The target is an archaeal Roadblock/LAMTOR2 domain-containing protein: MQPTPQGSVDQLVELLREMQANNAEITAGSIVSVQGLPIASQLPRTSNEGIVSAMAAALLSVSMRACEELQRGTMRRLIVEGDAGVFVCQYAGEHAILTILATAEAKMGMLHLDMAKACKNIEKILG

The starting design is a 64-residue minibinder: SDFFRLLLELADRFRVRIVGDDFELRIVAERDGYRFEFYDPDGNLLDVWRVRHEDVADFLRELQ

This is the structural model for those sequences.
Amino acid sequence: MQPTPQGSVDQLVELLREMQANNAEITAGSIVSVQGLPIASQLPRTSNEGIVSAMAAALLSVSMRACEELQRGTMRRLIVEGDAGVFVCQYAGEHAILTILATAEAKMGMLHLDMAKACKNIEKILG
Amino acid sequence: SDFFRLLLELADRFRVRIVGDDFELRIVAERDGYRFEFYDPDGNLLDVWRVRHEDVADFLRELQ
């Protein structure tokens, strides 16, 4: 994947901001290359964007390998739910990953709809 | 494999779901091992496996 133009990065950051504005349970978001490099994020200032990006890519890659080893179909998303919140990462096309942190109160159906719409837009922006 | 071991470690502390086009896998930690639940897209349970803690290493080797 070629370097992401700054104009596209700005659009992706705005997309993440809009997701948070439209769903109060979303607390953070990041868009990451499948190689684990950050593209755009809305993370707390204490978060390390590079570490979050590498973690998201690694977990999704591990999950994909698990599905292949079990000979189950094509994987799309990983969901990790704890008492304090939920972490969801999902492929946005073949080159990018959308990662969302949300509160434990998040309605998963709504979150999935929000993420599906976002992933389509991410694909368009990244081309 | 080492990939599954990481997912099992996550399942010890969290509820882990892996979702694909035609399946959902849930990995559930139990006192004596792990339960793997497979669902179709409509939410029907298709299959359940159980692996005891002492059998995890053998299970991972057989997935190659």

The site combines a target helix, spanning L59 to L70, with a loop and strand running from R72 to G82. The binder's first strand pairs with that strand through backbone hydrogen bonds, while binder R15, R17 and D21 add salt bridges. Binder F3, F4, L6 and L7 lie against the target helix. All structures and outcomes here come from computer prediction, and none has been confirmed by experiment.

Every substitution is in the binder, and each mutant is built on and compared with the running best, initially the starting design.

## Mutant 1

What do S1N, V16W and L63K do together? Predicted binding is greatly reduced, and the mutant cannot be placed reliably. All three original residues only graze the target. V16, however, lies in the pairing strand near target L78 and I79, where a bulky tryptophan may not fit.

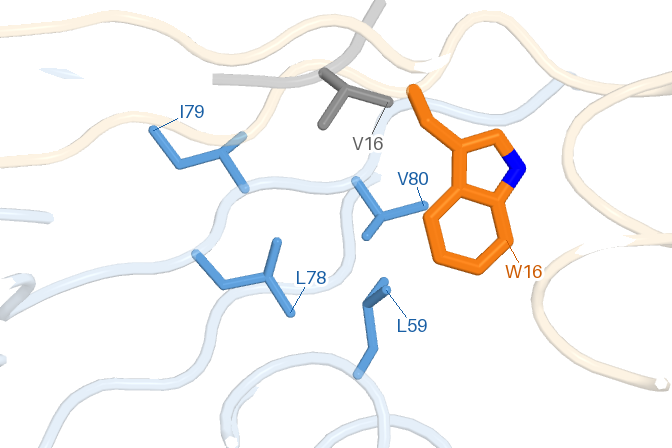
V16W near target L78, I79 and V80, with the old side chain gray, the new one orange and target residues blue. These views use one predicted model apiece and draw its polar contacts as dashes; only those that persist from model to model count as bonds in the text.

## Mutant 2

How does the binder take L6V, I18K, V19E and F38M? The calculation strongly disfavors them, leaving the binding arrangement uncertain. I18 normally nestles against target S63 and M75, and V19 pairs with target R76 and R77. Burying charge in this stretch could be costly, though the changes beside target L59 and L70 may also matter.

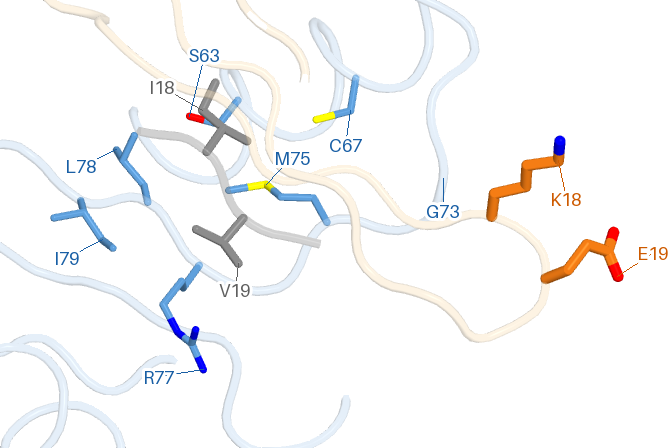
I18K and V19E, overlaid on the earlier pose, near target S63, M75 and R77.

## Mutant 3

What follows from F14V, R17K and G20A? The mutant is predicted to bind far worse, with no dependable pose. Valine offers less surface than F14 to target V80, E81 and G82. Lysine keeps the charge of R17 but may not reproduce its fit against target I79 and E81, and alanine adds bulk near target M75.

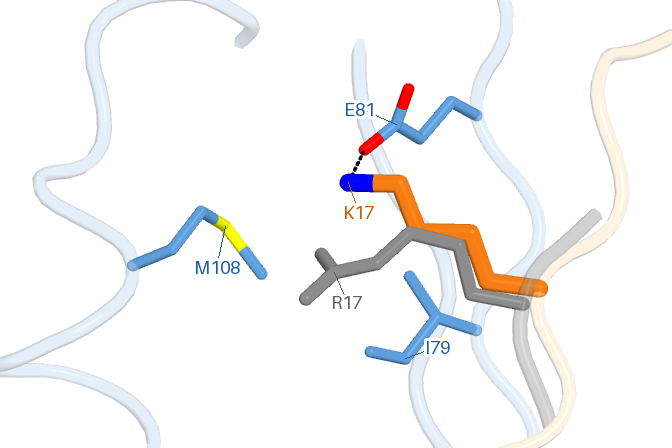
R17K beside target I79, E81 and M108.

## Mutant 4

Where do G20S, I27A, F38L and L63F lead? Predicted binding drops sharply. S20 reaches target G73, but binder F23 loses that contact and binder I18 leaves target M75. L38 only brushes target L70 and no longer meets R72, while A27 and F63 make no lasting contact. New contacts elsewhere apparently fail to offset the disturbance around the target loop.

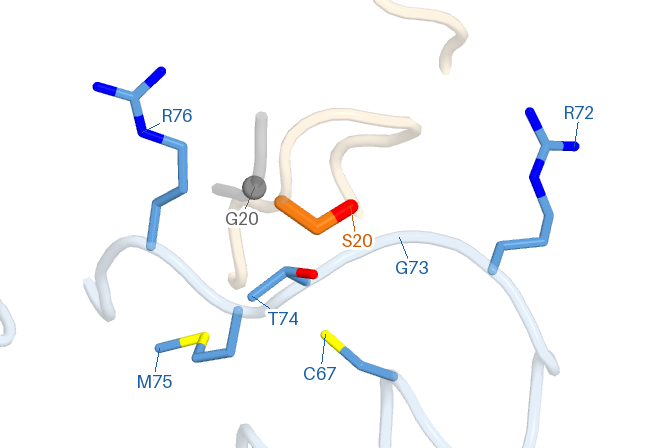
G20S beside target G73, T74 and M75.

## Mutant 5

What happens with R15Y, G20W, D21Y and F38W? This combination is heavily disfavored by the calculation, which finds no convincing complex. The tyrosines remove the charges that pair R15 with target E81 and D21 with target R76. The tryptophans may also crowd the target loop.

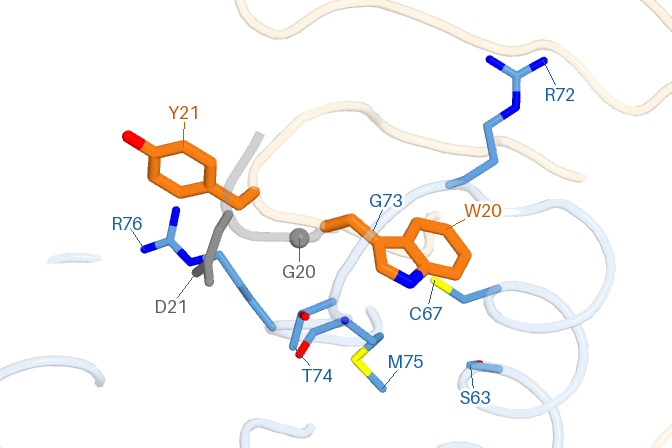
G20W and D21Y along the target segment from R72 to R76.

## Mutant 6

What about G20L with D21W? Predicted binding is again much reduced, and no reliable pose emerges. D21 normally bonds to the backbone of target T74 and forms a salt bridge with R76. Tryptophan cannot supply that charge, and leucine may be too large where glycine sits close to the target backbone.

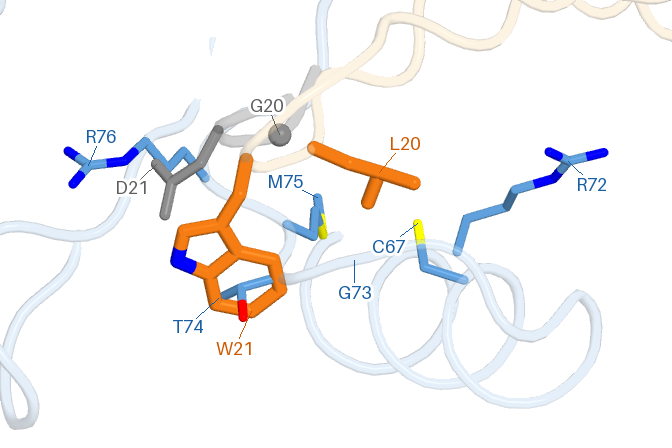
D21W and G20L, overlaid on the earlier pose, near target T74, M75 and R76.

## Mutant 7

How do L6Q, F14M and V16I fare? The mutant is predicted to bind worse. Polar Q6 gives up target L59 and only skims V62. M14 keeps target V80 but loses E81 and G82, and binder R15 no longer lies against target E81. I16 gains contact with target V80, seemingly too little to compensate.

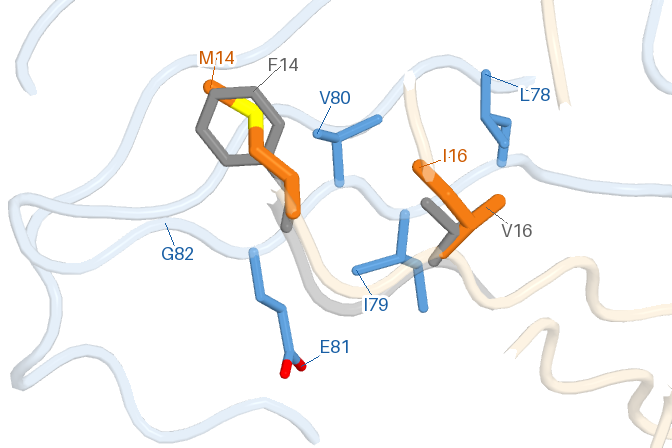
F14M and V16I near target V80, E81 and G82.

## Mutant 8

What is the effect of S1R, F4N, R17M and I18N? The calculation strongly disfavors the set and cannot settle on a complex. Asparagines replace the nonpolar surfaces that F4 presents to target A66 and L70 and that I18 presents to target M75. Methionine also removes the salt bridge from position 17 to target E81, so several losses may combine.

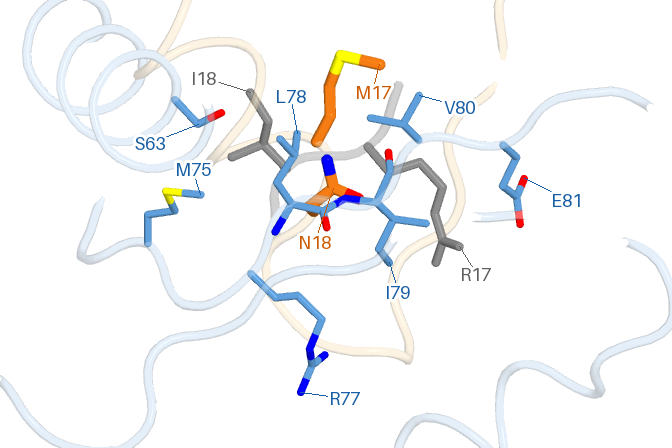
R17M and I18N, overlaid on the earlier pose, near target M75, I79 and E81.

## Mutant 9

What comes of F3L, F14I and F38Y? Predicted binding falls steeply. L3 keeps target V62 but loses R65, and I14 no longer reaches target G82. Y38 hydrogen-bonds to the backbone of target R72 but leaves L70, while binder D21 loses its backbone bond to target T74. A new hydrogen bond need not mean a better interface.

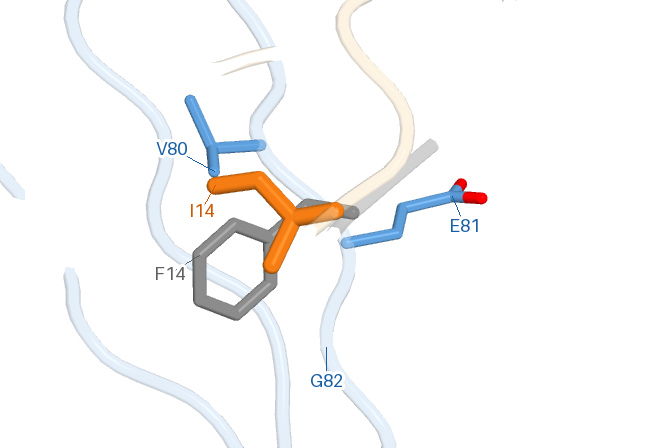
F14I beside target V80, E81 and G82.

## Mutant 10

How does the design respond to I18T and F38Q? It is predicted to bind much worse, without a trustworthy pose. Both substitutions put smaller, polar groups where hydrophobic ones meet the target, at M75 for I18 and L70 for F38. Either could leave nonpolar surface poorly covered.

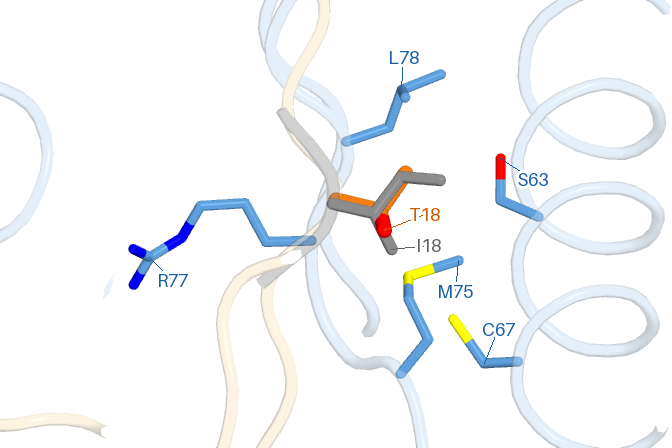
I18T near target S63, C67 and M75.

## Mutant 11

What do F3V, R17D, I18T and L63F bring? Predicted binding is greatly reduced, and the binder's placement is uncertain. Aspartate turns the attraction between R17 and target E81 into likely repulsion. Threonine again replaces the isoleucine beside target M75, so the charge reversal cannot take all the blame.

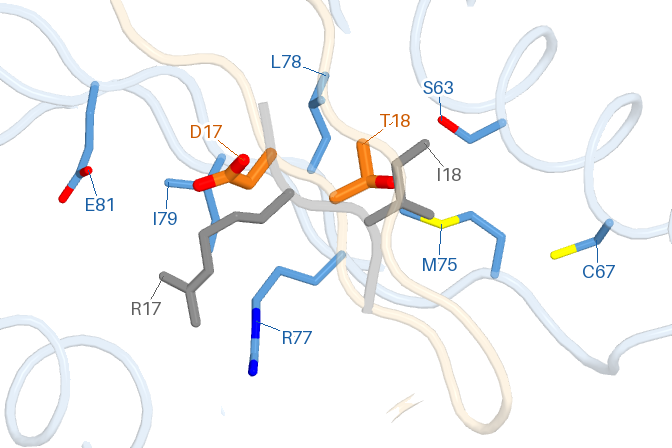
R17D and I18T near target M75, I79 and E81.

## Mutant 12

What results from F14I, D21Q and F23A? The calculation disfavors them by a wide margin and offers no credible pose. The F23 ring covers target C67, R72, G73 and T74, a patch alanine is unlikely to span. Glutamine also removes the charge facing target R76, and isoleucine replaces the ring beside target V80.

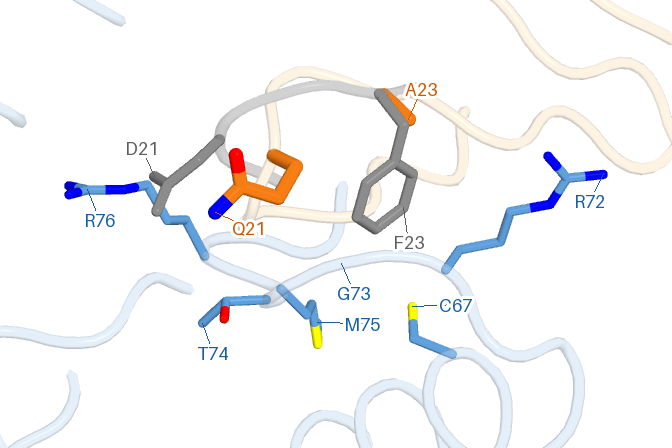
F23A and D21Q, overlaid on the earlier pose, near target C67, G73 and R76.

## Mutant 13

How do L7F, F14M and R15H compare? The mutant is predicted to bind far worse and has no clear placement. Phenylalanine may crowd the spot where L7 meets target V62. Histidine, short and mostly neutral, is a poor substitute for R15's salt bridge to target E81, and the neighboring F14 ring is gone too.

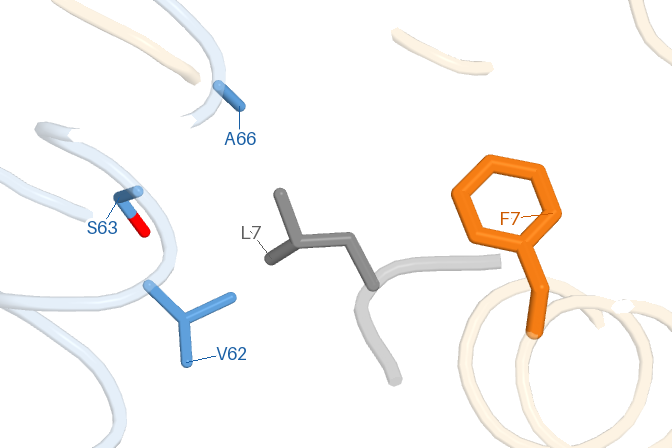
L7F, overlaid on the earlier pose, near target V62, S63 and A66.

## Mutant 14

What changes with F14H and F38Y? Predicted binding is reduced. H14 holds target V80 and E81 but misses G82. As in mutant 9, Y38 trades target L70 for a hydrogen bond to the R72 backbone, and binder D21 loses its bond to target T74. The repetition suggests that the added hydroxyl shifts the fit around this loop.

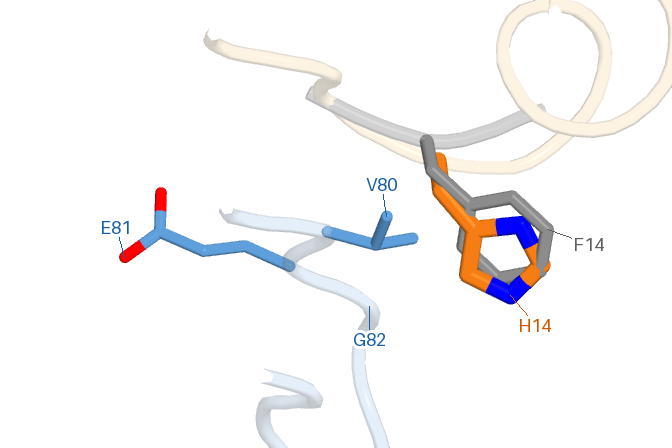
F14H beside target V80, E81 and G82.

## Mutant 15

What happens with W49V and E62K? Predicted binding is improved, and this becomes the running best. V49 gives up the tryptophan's contact with target L70, while K62 comes just within reach of target E69. Swapping a negative charge for a positive one near that glutamate may help, but the contacts alone do not explain the gain.

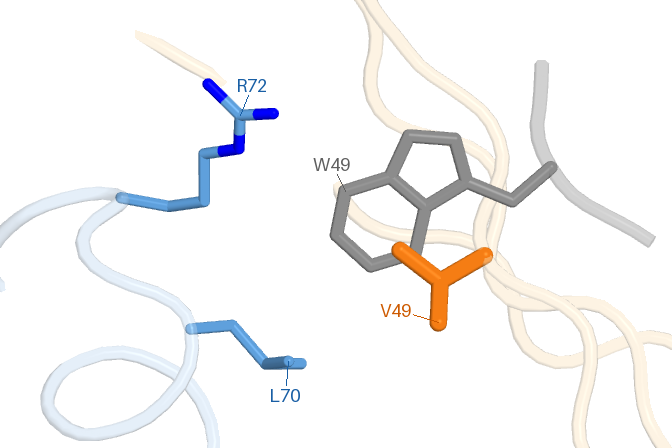
W49V near target L70 and R72.

## Mutant 16

How do L6V, D47E and L63H fare on this background? The calculation favors them, and they carry forward. V6 meets target V62 in place of L59, and E47 preserves the salt bridge to target R72. H63 stays against target E69 and adds a hydrogen bond that leucine's side chain cannot make. Binder F3 also shifts from target A58 toward R65, A66 and E69, so the credit may be shared.

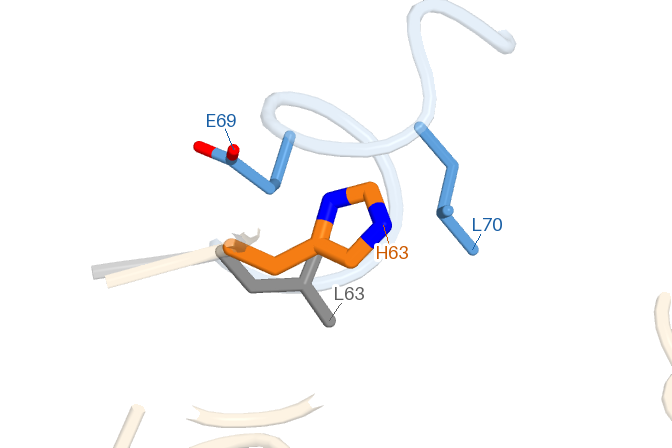
L63H beside target E69 and L70, with the old binder overlaid on the new pose.

## Mutant 17

What do D2N, F3P, L8F and F36L do? The mutant is predicted to bind better and takes over as the running best. P3 keeps target V62, R65 and A66, losing E69, and the backbone of binder S1 now hydrogen-bonds to target R65. Proline often suits the start of a helix and may help position this end. N2 and F8 make no lasting contact, and L36 only grazes target L70.

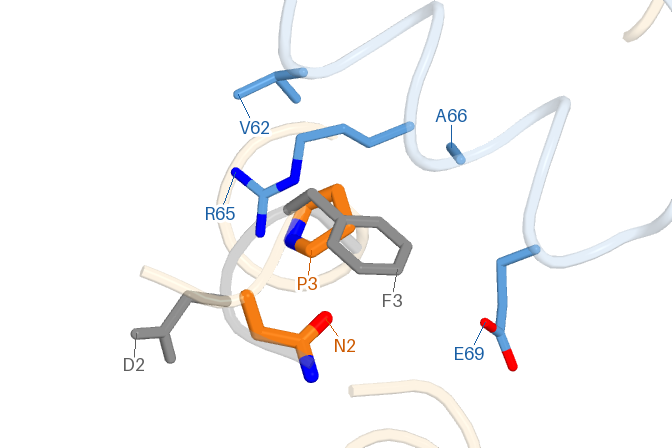
F3P and D2N near target V62, R65, A66 and E69.

## Mutant 18

What follows from S1V, F4L, F14M and E47Q? Predicted binding is reduced. V1 keeps the backbone bond to target R65, but L4 loses target E69 and M14 loses target G82. Neutral Q47 makes a hydrogen bond to target R72 in place of a salt bridge. Binder R17 and H63 also lose their polar links to target E81 and E69, plausibly outweighing some new nonpolar contacts.

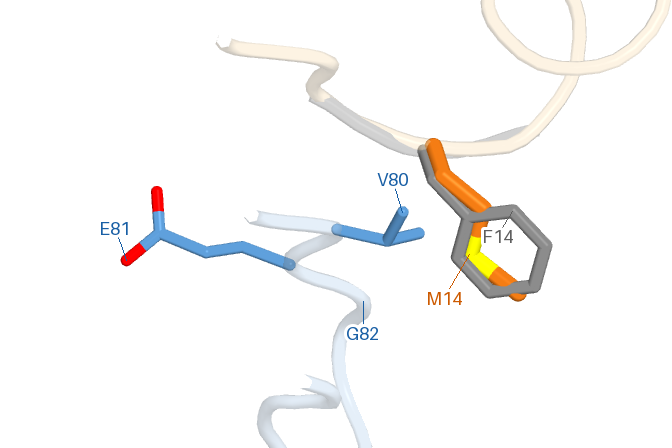
F14M beside target V80, E81 and G82.

## Mutant 19

What about F4L with I18E? The calculation strongly disfavors the pair, and no dependable complex forms. Mutant 18 retains a pose with F4L, which casts suspicion on I18E. A carboxylate between target S63 and M75 would probably be costly to bury.

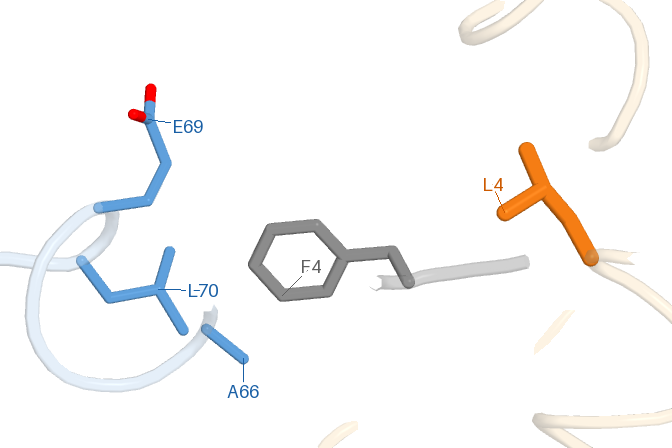
F4L, overlaid on the earlier pose, near target A66, E69 and L70.

## What the target wants

The overall best is mutant 17, which combines the substitutions of mutants 15, 16 and 17. It has a confidently modelled interface and is predicted to bind far better than the start: SNPFRVLFELADRFRVRIVGDDFELRIVAERDGYRLEFYDPDGNLLEVVRVRHEDVADFLRKHQ

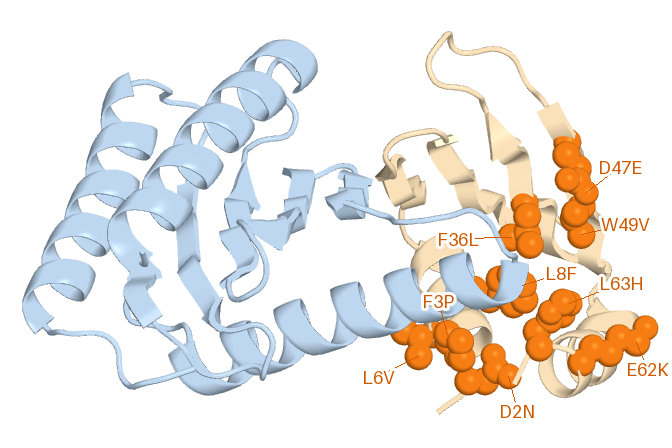
The final complex, with the target pale blue, the binder pale orange and side chains that differ from the start as orange spheres.

No substitution is tested alone, so individual preferences are inferences. The predictions favor an intact binder strand, with R15, R17, V19 and D21 pairing along the target backbone from E81 to T74. They favor complementary charges: binder R17 for target E81, binder D21 for target R76, and an acid at binder position 47 for target R72.

They also favor nonpolar cover from binder F4 over target A66 and L70, F14 over V80 to G82, I18 against M75, F23 over C67 and the adjoining loop, and F38 against L70. Every modelled replacement of binder F14 with a usable pose loses target G82.

The predicted gains come from around this core. The best design sets binder P3, V6 and L7 against target V62, and places H63 as a hydrogen-bond partner for target E69, with K62 as an added positive charge. The predictions argue against polar or charged residues at binder position 18, anything larger than glycine at 20, replacing the core phenylalanines, and removing or reversing the paired charges.